# Side-chain swaps in a minibinder against a Croceicoccus marinus monooxygenase

A tyrosine at the end of a loop, just where the chain enters a strand, marks this site on the antibiotic biosynthesis monooxygenase of Croceicoccus marinus. Helices bearing both charged and nonpolar side chains lie nearby. All structures and outcomes described here are predicted by computation, and none has been measured.

Target sequence, possibly one domain of the protein: MAYSFLSRFRIKPGEEDRFVAAARRMEEQAPQEPGVLHFQFFRLDEPHMFAVLESFTDENADKAHMEYEQNKPLIAEMIECMDGHYEREMLHDLEPAR

Starting binder, 79 residues: SEEELYNEVYEELMKYAIELLKERGIDSEKSRKKVEEKFEELYEEVTSGRKRKGWSMEFHQVYDNTRFNMAYYIINELN

Backbone model:
């Protein structure tokens, strides 16, 4: 049973290149962490809107990801690029894990 | 209950926000008041939006959704 969610947010016009650079570094770093199953950023159809798909082995792996010291500067940089309105939607497997 | 969810999110979110204010060197009586006022706005926006969409109202989902928006506020708007 994975702990998975999709986060959506807006990036300030003019900050997209900076955001993408930080996002690519996070995509390189996060998969190396224990308990990270998938970690990928996407552009959405609405201008300046992005998403990140995150999947962890459990909720604790997500918490650890946020507290890992190497990630904190990248997370802060990405937040600096945002233009507010972060939303998180839980994702569930199509069939229950057993 | 809705009251229990609010209280749990408020308690944990305010701990987080105060620590972030301290980390950024802007912790004060004034900034704490602004953060508390912003929490009320964010919590209402997050919970009402999630209810309309039928999205999870579990503590961790409401907390993290609110926390990230609070971090945005503290980092980008509260100077």
């Amino acid at each position: 049973m994975a702990y998975s969610f999709l986060s959506r947010f807006r990036i300030k016009p003019g900050e997209e290149d900076r955001f993408v650079a930080a996002a690519r570094r996070m995509e390189e770093q996060a998969p190396q962490e224990p308990g990270v199953l998938h970690f990928q950023f996407f552009r959405l159809d609405e201008p300046h809107m992005f998403a990140v798909l995150e999947s962890f082995t459990d909720e604790n792996a997500d918490k650890a990801h946020m507290e890992y010291e190497q990630n904190k500067p990248l997370i802060a940089e990405m937040i600096e690029c945002m233009d507010g309105h972060y939303e998180r939607e839980m994702l569930h497997d199509l069939e229950p894990a057993r | 209950s809705e009251e229990e969810l609010y209280n749990e999110v408020y308690e944990e979110l305010m701990k987080y926000a105060i620590e972030l204010l301290k980390e950024r060197g802007i912790d004060s009586e004034k900034s704490r008041k602004k953060v508390e006022e912003k929490f009320e706005e964010l919590y209402e926006e997050v919970t009402s939006g999630r209810k309309r969409k039928g999205w999870s109202m579990e503590f961790h989902q409401v907390y993290d959704n609110t926390r990230f928006n609070m971090a945005y506020y503290i980092i980008n708007e509260l100077n």

The tyrosine is target Tyr86. The binder meets the site mainly through its third helix, with further contacts from its second helix and the loop between them. Each candidate is made from, and compared with, the best design so far, called the template.

## 1. Glutamine 61 to aspartate

Swapping glutamine 61 to aspartate scores below the starting design. Gln61, in the binder's third helix, hydrogen-bonds to target Tyr3 and rests against Arg88 and Met90. The candidate has no reliable pose. Aspartate is shorter and adds a negative charge about one turn from binder Asp64, which may be unfavorable.

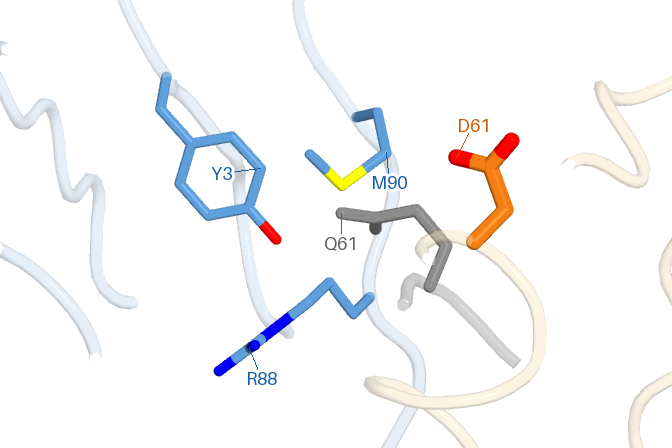
Glutamine 61 to aspartate beside target Tyr3, Arg88 and Met90, with the old side chain gray, the new one orange and target residues blue. Dashes in these pictures mark polar contacts in a single prediction; only those that persist from model to model count as bonds in the text.

## 2. Asparagine 65 to glycine, arginine 67 to valine

With asparagine 65 to glycine and arginine 67 to valine, the modelled interface deteriorates sharply. Binder Asn65 lies against target Tyr86 and hydrogen-bonds to its backbone, while Arg67 only grazes target Met66. No dependable placement emerges. Both new residues are poor helix formers, so either could unsettle the third helix.

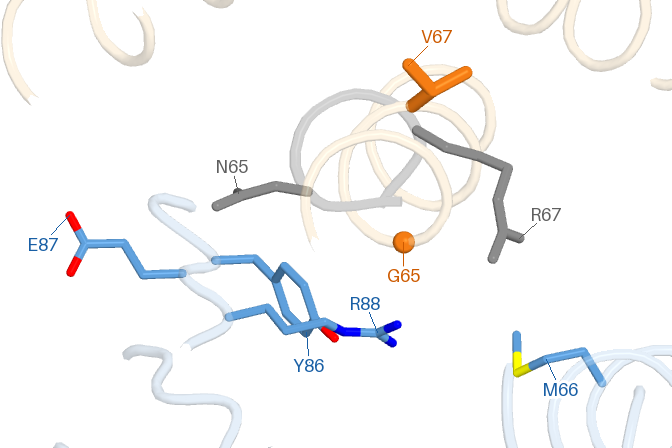
Asparagine 65 to glycine and arginine 67 to valine, overlaid on the earlier pose near target Met66, Tyr86 and Arg88.

## 3. Tryptophan 55 to lysine, isoleucine 75 to glutamate

The pair tryptophan 55 to lysine and isoleucine 75 to glutamate scores far below the template. The binder's loop residue Trp55 covers target Glu87, Arg88 and Glu89, and Ile75 meets target Ile79 and Glu80. Replacing both nonpolar surfaces with charges probably costs packing, and the pose becomes uncertain.

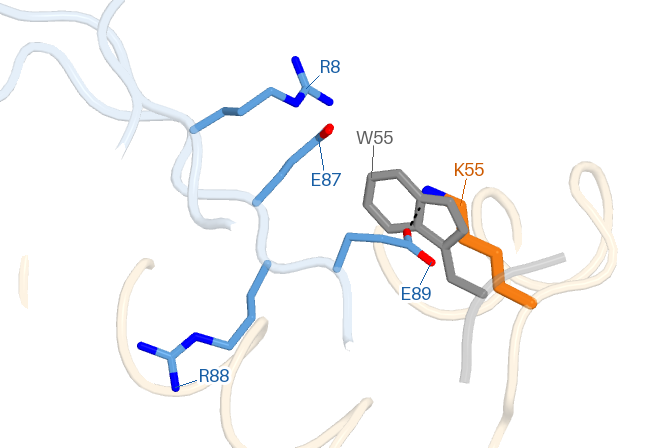
Tryptophan 55 to lysine near target Arg8, Glu87, Arg88 and Glu89.

## 4. Asparagine 76 to tyrosine

Changing asparagine 76 to tyrosine brings a large deterioration, with no trustworthy pose. Near the end of the binder's third helix, Asn76 hydrogen-bonds to target Lys12 and the backbone of Ile79. Its compact amide can both donate and accept hydrogen bonds, an arrangement that a bulky ring is unlikely to reproduce.

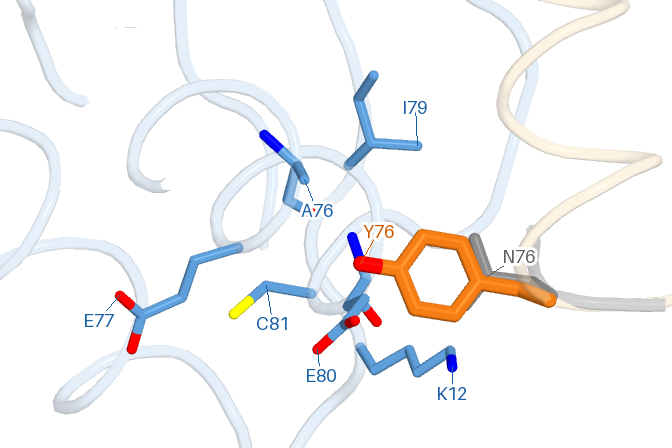
Asparagine 76 to tyrosine, overlaid on the earlier pose beside target Lys12, Ile79 and Glu80.

## 5. Phenylalanine 68 to tyrosine, isoleucine 75 to leucine, asparagine 76 to serine

This candidate combines phenylalanine 68 to tyrosine, isoleucine 75 to leucine and asparagine 76 to serine, and scores far below the template. Binder Phe68 sits against target Ile79, Met82 and Tyr86, with Ile75 also on Ile79. The swaps look mild, yet the binder finds no convincing position. Serine may be too short for the bonds Asn76 makes, though its effect is not isolated.

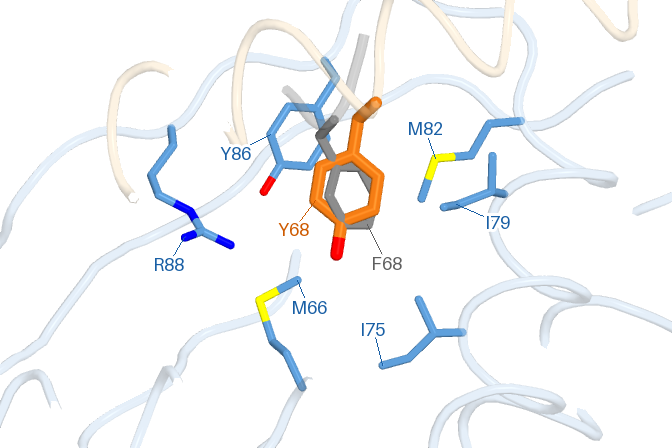
Phenylalanine 68 to tyrosine among target Met66, Ile79, Met82 and Tyr86.

## 6. Asparagine 65 to threonine, tyrosine 72 to asparagine

With asparagine 65 to threonine and tyrosine 72 to asparagine, the modelled interface improves. Binder Tyr72 lies across target Met82, Asp83 and Gly84. Its replacement, Asn72, still touches Met82 and hydrogen-bonds to the backbone of Ile79, Met82 and Gly84. Thr65 gives up the bond to target Tyr86 and only brushes that stretch.

Nearby, binder Phe68 trades target Met82 for Met66, Ala71 reaches Ile79, and Asn76 gains a bond to the Glu80 backbone. A small amide plausibly suits this exposed backbone and lets the helix settle, although credit cannot be divided between the swaps. Both enter the template.

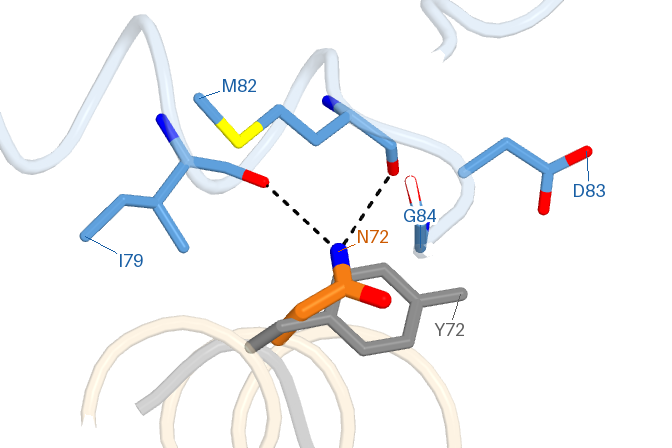
Tyrosine 72 to asparagine beside target Ile79, Met82, Asp83 and Gly84.

## 7. Tryptophan 55 to arginine, glutamine 61 to phenylalanine

Swapping tryptophan 55 to arginine and glutamine 61 to phenylalanine puts the candidate far below the template, without a reliable pose. The binder loses the broad ring lying on target Arg88 and Glu89, and phenylalanine cannot hydrogen-bond to target Tyr3 as glutamine does. Either loss could matter.

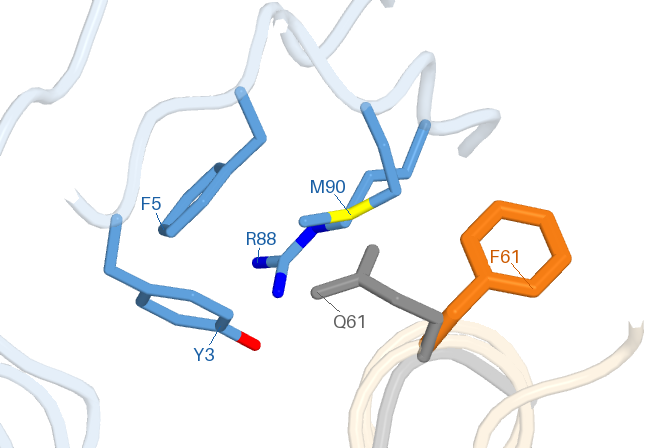
Glutamine 61 to phenylalanine near target Tyr3, Phe5, Arg88 and Met90.

## 8. Arginine 67 to alanine, asparagine 69 to threonine

The modelled interface deteriorates greatly with arginine 67 to alanine and asparagine 69 to threonine. In the template, binder Asn69 contacts target Tyr86 and bonds to its backbone, whereas Arg67 is peripheral. The binder now adopts a different pose, where Thr69 skims target Met66, Ile75 and Ile79 and Ala67 has no consistent partner. This suggests that Asn69 helps fix the helix's position.

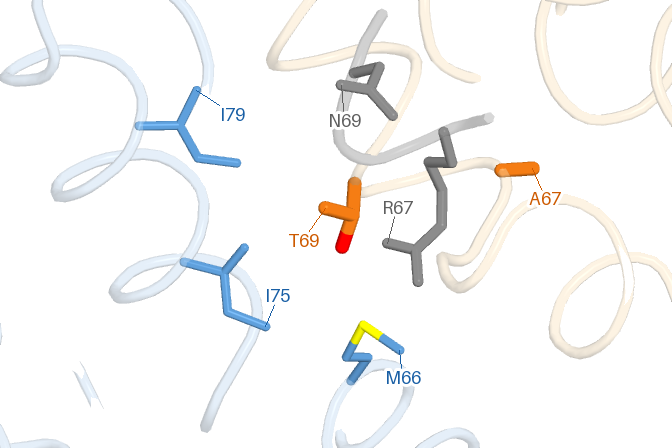
Asparagine 69 to threonine and arginine 67 to alanine, with the old binder overlaid on the new pose near target Met66, Ile75 and Ile79.

## 9. Phenylalanine 68 to glutamate, asparagine 76 to aspartate

Together, phenylalanine 68 to glutamate and asparagine 76 to aspartate score far below the template. The pose is unresolved. Glutamate brings charge to the spot where binder Phe68 meets target Met66, Ile79 and Tyr86. Aspartate might pair with target Lys12, but it cannot donate hydrogen bonds to the backbone carbonyls around Ile79, Glu80 and Met82.

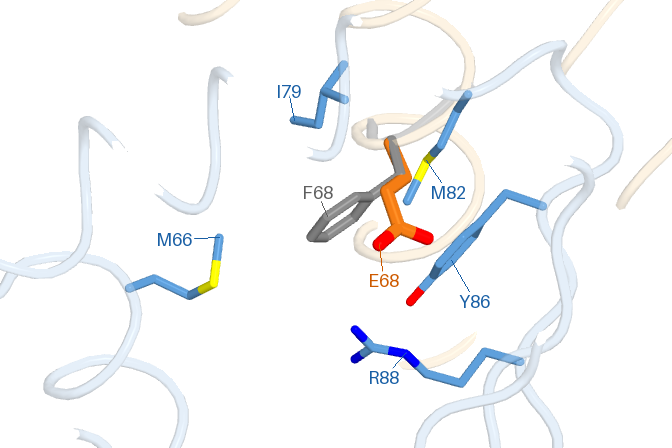
Phenylalanine 68 to glutamate, overlaid on the earlier pose among target Met66, Ile79 and Tyr86.

## 10. Tryptophan 55 to tyrosine, serine 56 to leucine, glutamine 61 to lysine

A steep deterioration follows tryptophan 55 to tyrosine, serine 56 to leucine and glutamine 61 to lysine. The binder's loop gets a smaller ring and a larger neighbor, where Ser56 had scarcely reached target Met90. Lysine would also bring positive charge near target Arg88. With no credible pose, these explanations remain tentative.

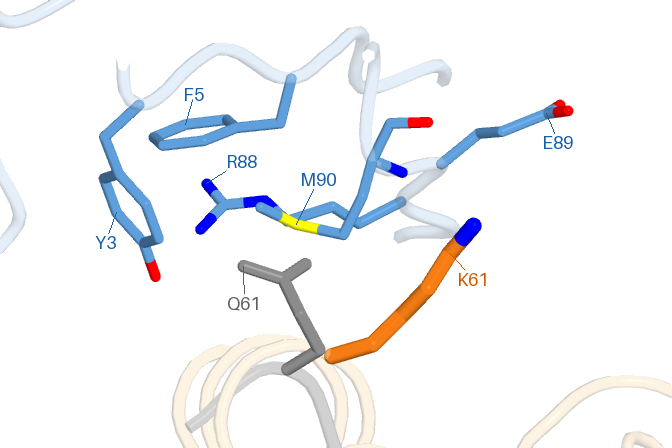
Glutamine 61 to lysine near target Tyr3, Arg88 and Met90.

## 11. Phenylalanine 68 to tyrosine, asparagine 72 to aspartate

Phenylalanine 68 to tyrosine with asparagine 72 to aspartate scores about level with the template. Binder Tyr68 keeps the contacts with target Met66, Ile79 and Tyr86, so either ring appears to fit. Asp72 stays against target Met82 but loses the backbone hydrogen bonds, and binder Asn76 loses its bond to Glu80. The contacts do not explain why this costs so little. Neither swap is kept.

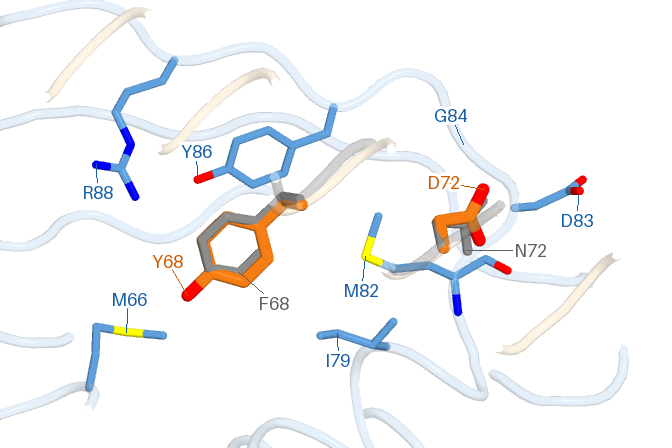
Phenylalanine 68 to tyrosine and asparagine 72 to aspartate near target Met66, Ile79, Met82 and Tyr86.

## 12. Aspartate 64 to methionine

Swapping aspartate 64 to methionine scores above the template. Binder Asp64 forms a salt bridge with target Arg88 but also sits close to the like-charged Asp62. Met64 remains against Arg88 and adds contact with target Met66, while binder Arg67 gains a salt bridge to target Glu67. Relief of repulsion and added nonpolar packing apparently outweigh the lost ion pair. Met64 is carried forward.

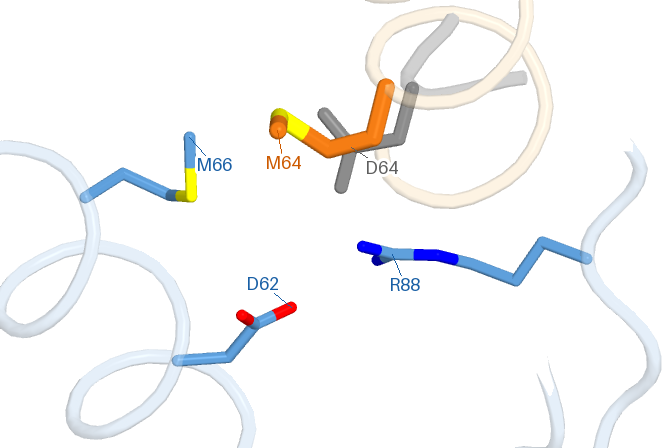
Aspartate 64 to methionine beside target Asp62, Met66 and Arg88.

## 13. Asparagine 76 to arginine

The modelled interface deteriorates with asparagine 76 to arginine. Binder Arg76 forms a salt bridge with target Asp83 and keeps a bond to the Met82 backbone, but loses those to Ile79 and Glu80 and brings positive charge near Lys12. Binder Ala71 and Asn72 also lose their respective packing and hydrogen bond with target Ile79. The gains, including a bridge from binder Glu23 to target Lys72, seem not to repay this disruption.

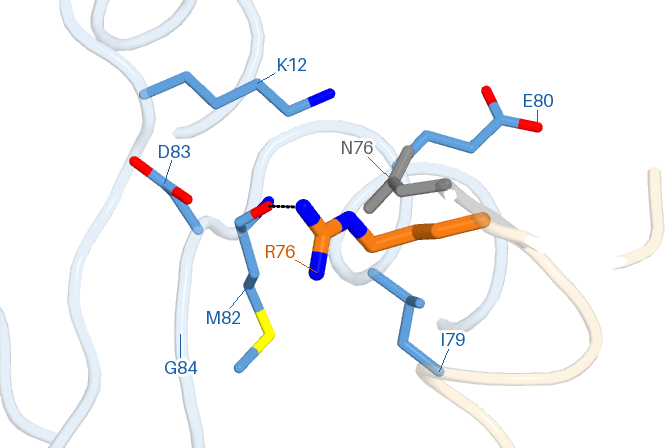
Asparagine 76 to arginine near target Lys12, Ile79, Glu80, Met82 and Asp83.

## 14. Glutamate 8 to arginine, glutamine 61 to aspartate, threonine 66 to valine

With glutamate 8 to arginine, glutamine 61 to aspartate and threonine 66 to valine, the candidate scores above the template. Binder positions 8 and 66, in the first and third helices, make no lasting target contact before or after. Asp61 keeps the hydrogen bond to target Tyr3 and the contact with Met90, but leaves Arg88.

The same aspartate fared worse in candidate 1, when binder position 64 was also acidic, so its value may depend on its neighbors. The contacts do not explain the gain, and the other swaps could act through the binder's fold or charge. All three join the template.

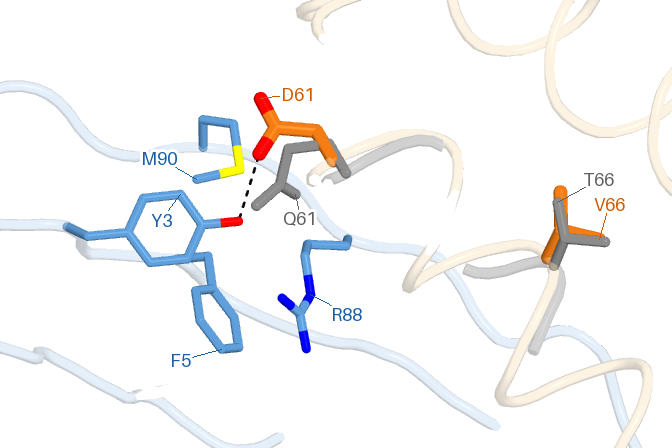
Glutamine 61 to aspartate and threonine 66 to valine, shown with target Tyr3, Arg88 and Met90.

## 15. Methionine 64 to glutamate, asparagine 72 to phenylalanine, asparagine 76 to aspartate

Methionine 64 to glutamate, asparagine 72 to phenylalanine and asparagine 76 to aspartate together score far below the template. No reliable pose remains. The candidate restores negative charge near target Asp62 and removes both amides that bond to the target backbone between Ile79 and Gly84. Any of these could contribute.

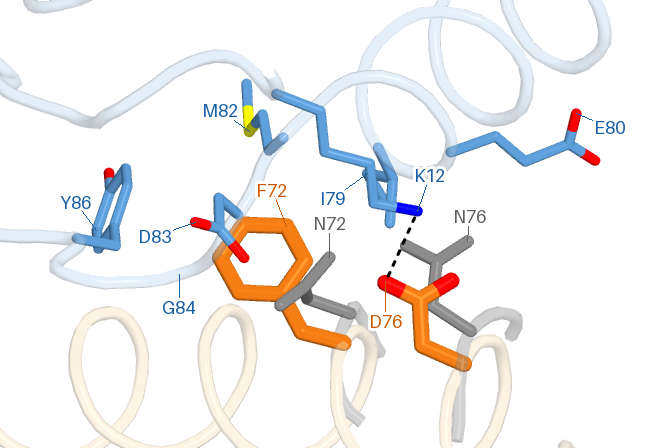
Asparagine 72 to phenylalanine and asparagine 76 to aspartate near target Lys12, Ile79, Met82 and Gly84.

## 16. Aspartate 61 to serine, alanine 71 to valine

After aspartate 61 to serine and alanine 71 to valine, the modelled interface deteriorates markedly. Binder Ser61 still touches target Met90, now joined by Ser56, but loses the bond to Tyr3. Val71 stays on target Ile79, while binder Ile75 leaves it and Asn76 loses its bonds to the Ile79 and Glu80 backbone. The bulkier valine may prop the helix away, though the swaps are not separated.

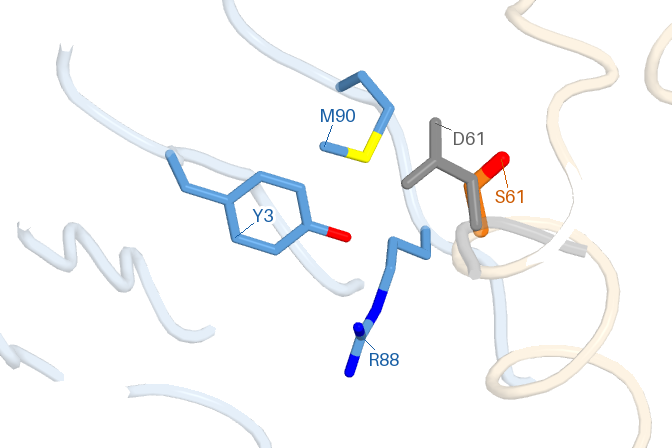
Aspartate 61 to serine beside target Tyr3, Arg88 and Met90.

## 17. Aspartate 61 to lysine, methionine 64 to proline, alanine 71 to arginine

The combination of aspartate 61 to lysine, methionine 64 to proline and alanine 71 to arginine falls far below the template, and its placement is uncertain. Proline is likely to distort the binder's third helix, lysine reverses the charge beside target Tyr3, and arginine may crowd target Ile79.

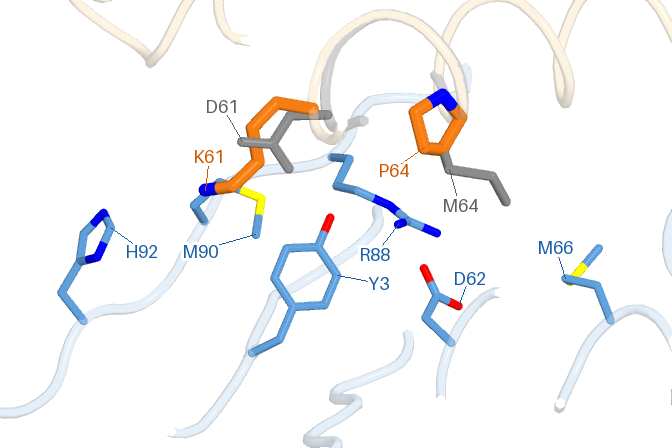
Methionine 64 to proline and aspartate 61 to lysine, overlaid on the earlier pose near target Tyr3, Met66 and Arg88.

## 18. Arginine 52 to alanine

Swapping arginine 52 to alanine leaves the modelled interface essentially unchanged. Neither side chain, in the binder's second helix, consistently reaches the target, which probably explains the indifference. The template retains Arg52.

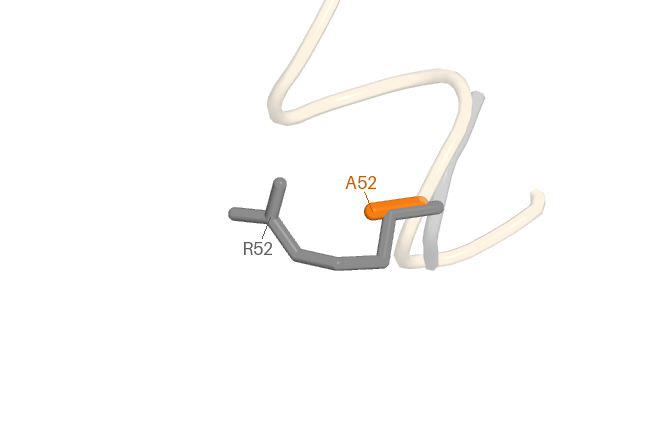
Arginine 52 to alanine, with no target residue close enough to be drawn.

## 19. Phenylalanine 68 to asparagine, asparagine 76 to leucine

With phenylalanine 68 to asparagine and asparagine 76 to leucine, the candidate scores far below the template and lacks a dependable pose. A small polar group now faces target Met66, Ile79 and Tyr86, while a nonpolar one faces Lys12 and exposed backbone. Both are plausibly mismatched to their surroundings.

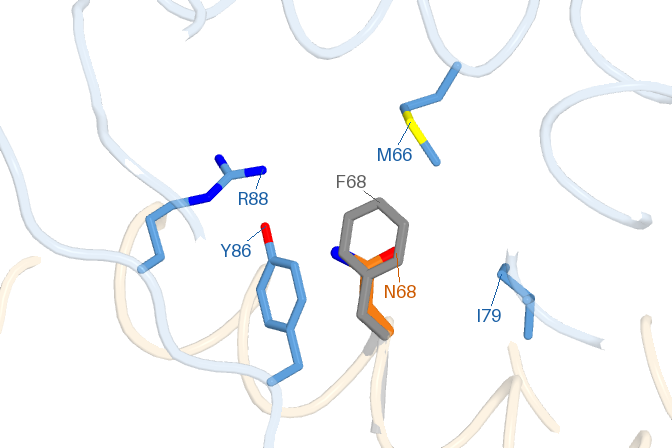
Phenylalanine 68 to asparagine, overlaid on the earlier pose near target Met66, Ile79 and Tyr86.

## What the predictions favor at this site

The best design is candidate 14, which scores far above the start and has a confidently predicted interface. It carries binder Arg8, Asp61, Met64, Thr65, Val66 and Asn72.

Final binder sequence: SEEELYNRVYEELMKYAIELLKERGIDSEKSRKKVEEKFEELYEEVTSGRKRKGWSMEFHDVYMTVRFNMANYIINELN

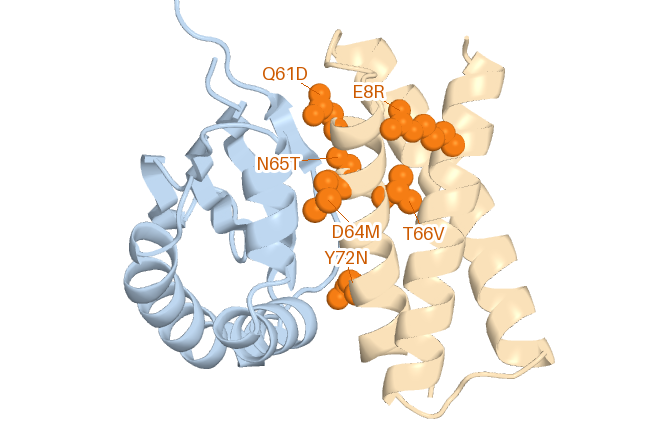
The final complex, with the target pale blue, the binder pale orange and side chains that differ from the start shown as orange spheres.

The predictions favor a helix that presents nonpolar side chains to the patch around target Met66, Ile79 and Tyr86. On the binder, this means methionine at 64, an aromatic ring at 68, a small alanine at 71 and isoleucine at 75. Alongside these, asparagines at 69, 72 and 76 hydrogen-bond to the target backbone from Ile79 to Tyr86. Asn76, which also bonds to target Lys12, has the clearest support, since every candidate replacing it scores lower. Position 72 appears more forgiving, accepting aspartate alongside Tyr68.

Along the target's strands, the favored designs keep binder Trp55 over Glu87 to Glu89 and a hydrogen-bonding partner for Tyr3 at binder position 61. Around the edges, binder Arg50 bonds to the backbone of target Arg88, while binder Lys53 and Arg67 pair with target Glu87 and Glu67, respectively.

The models argue against negative charge at binder position 64 and bulky residues at 76. Less directly, because these swaps come in combinations, they disfavor charged or small polar residues at 68, enlargement of 71, replacement of Trp55 or Asn69, and glycine or proline in the third helix. A new salt bridge is not expected to help if it displaces close packing and backbone hydrogen bonds.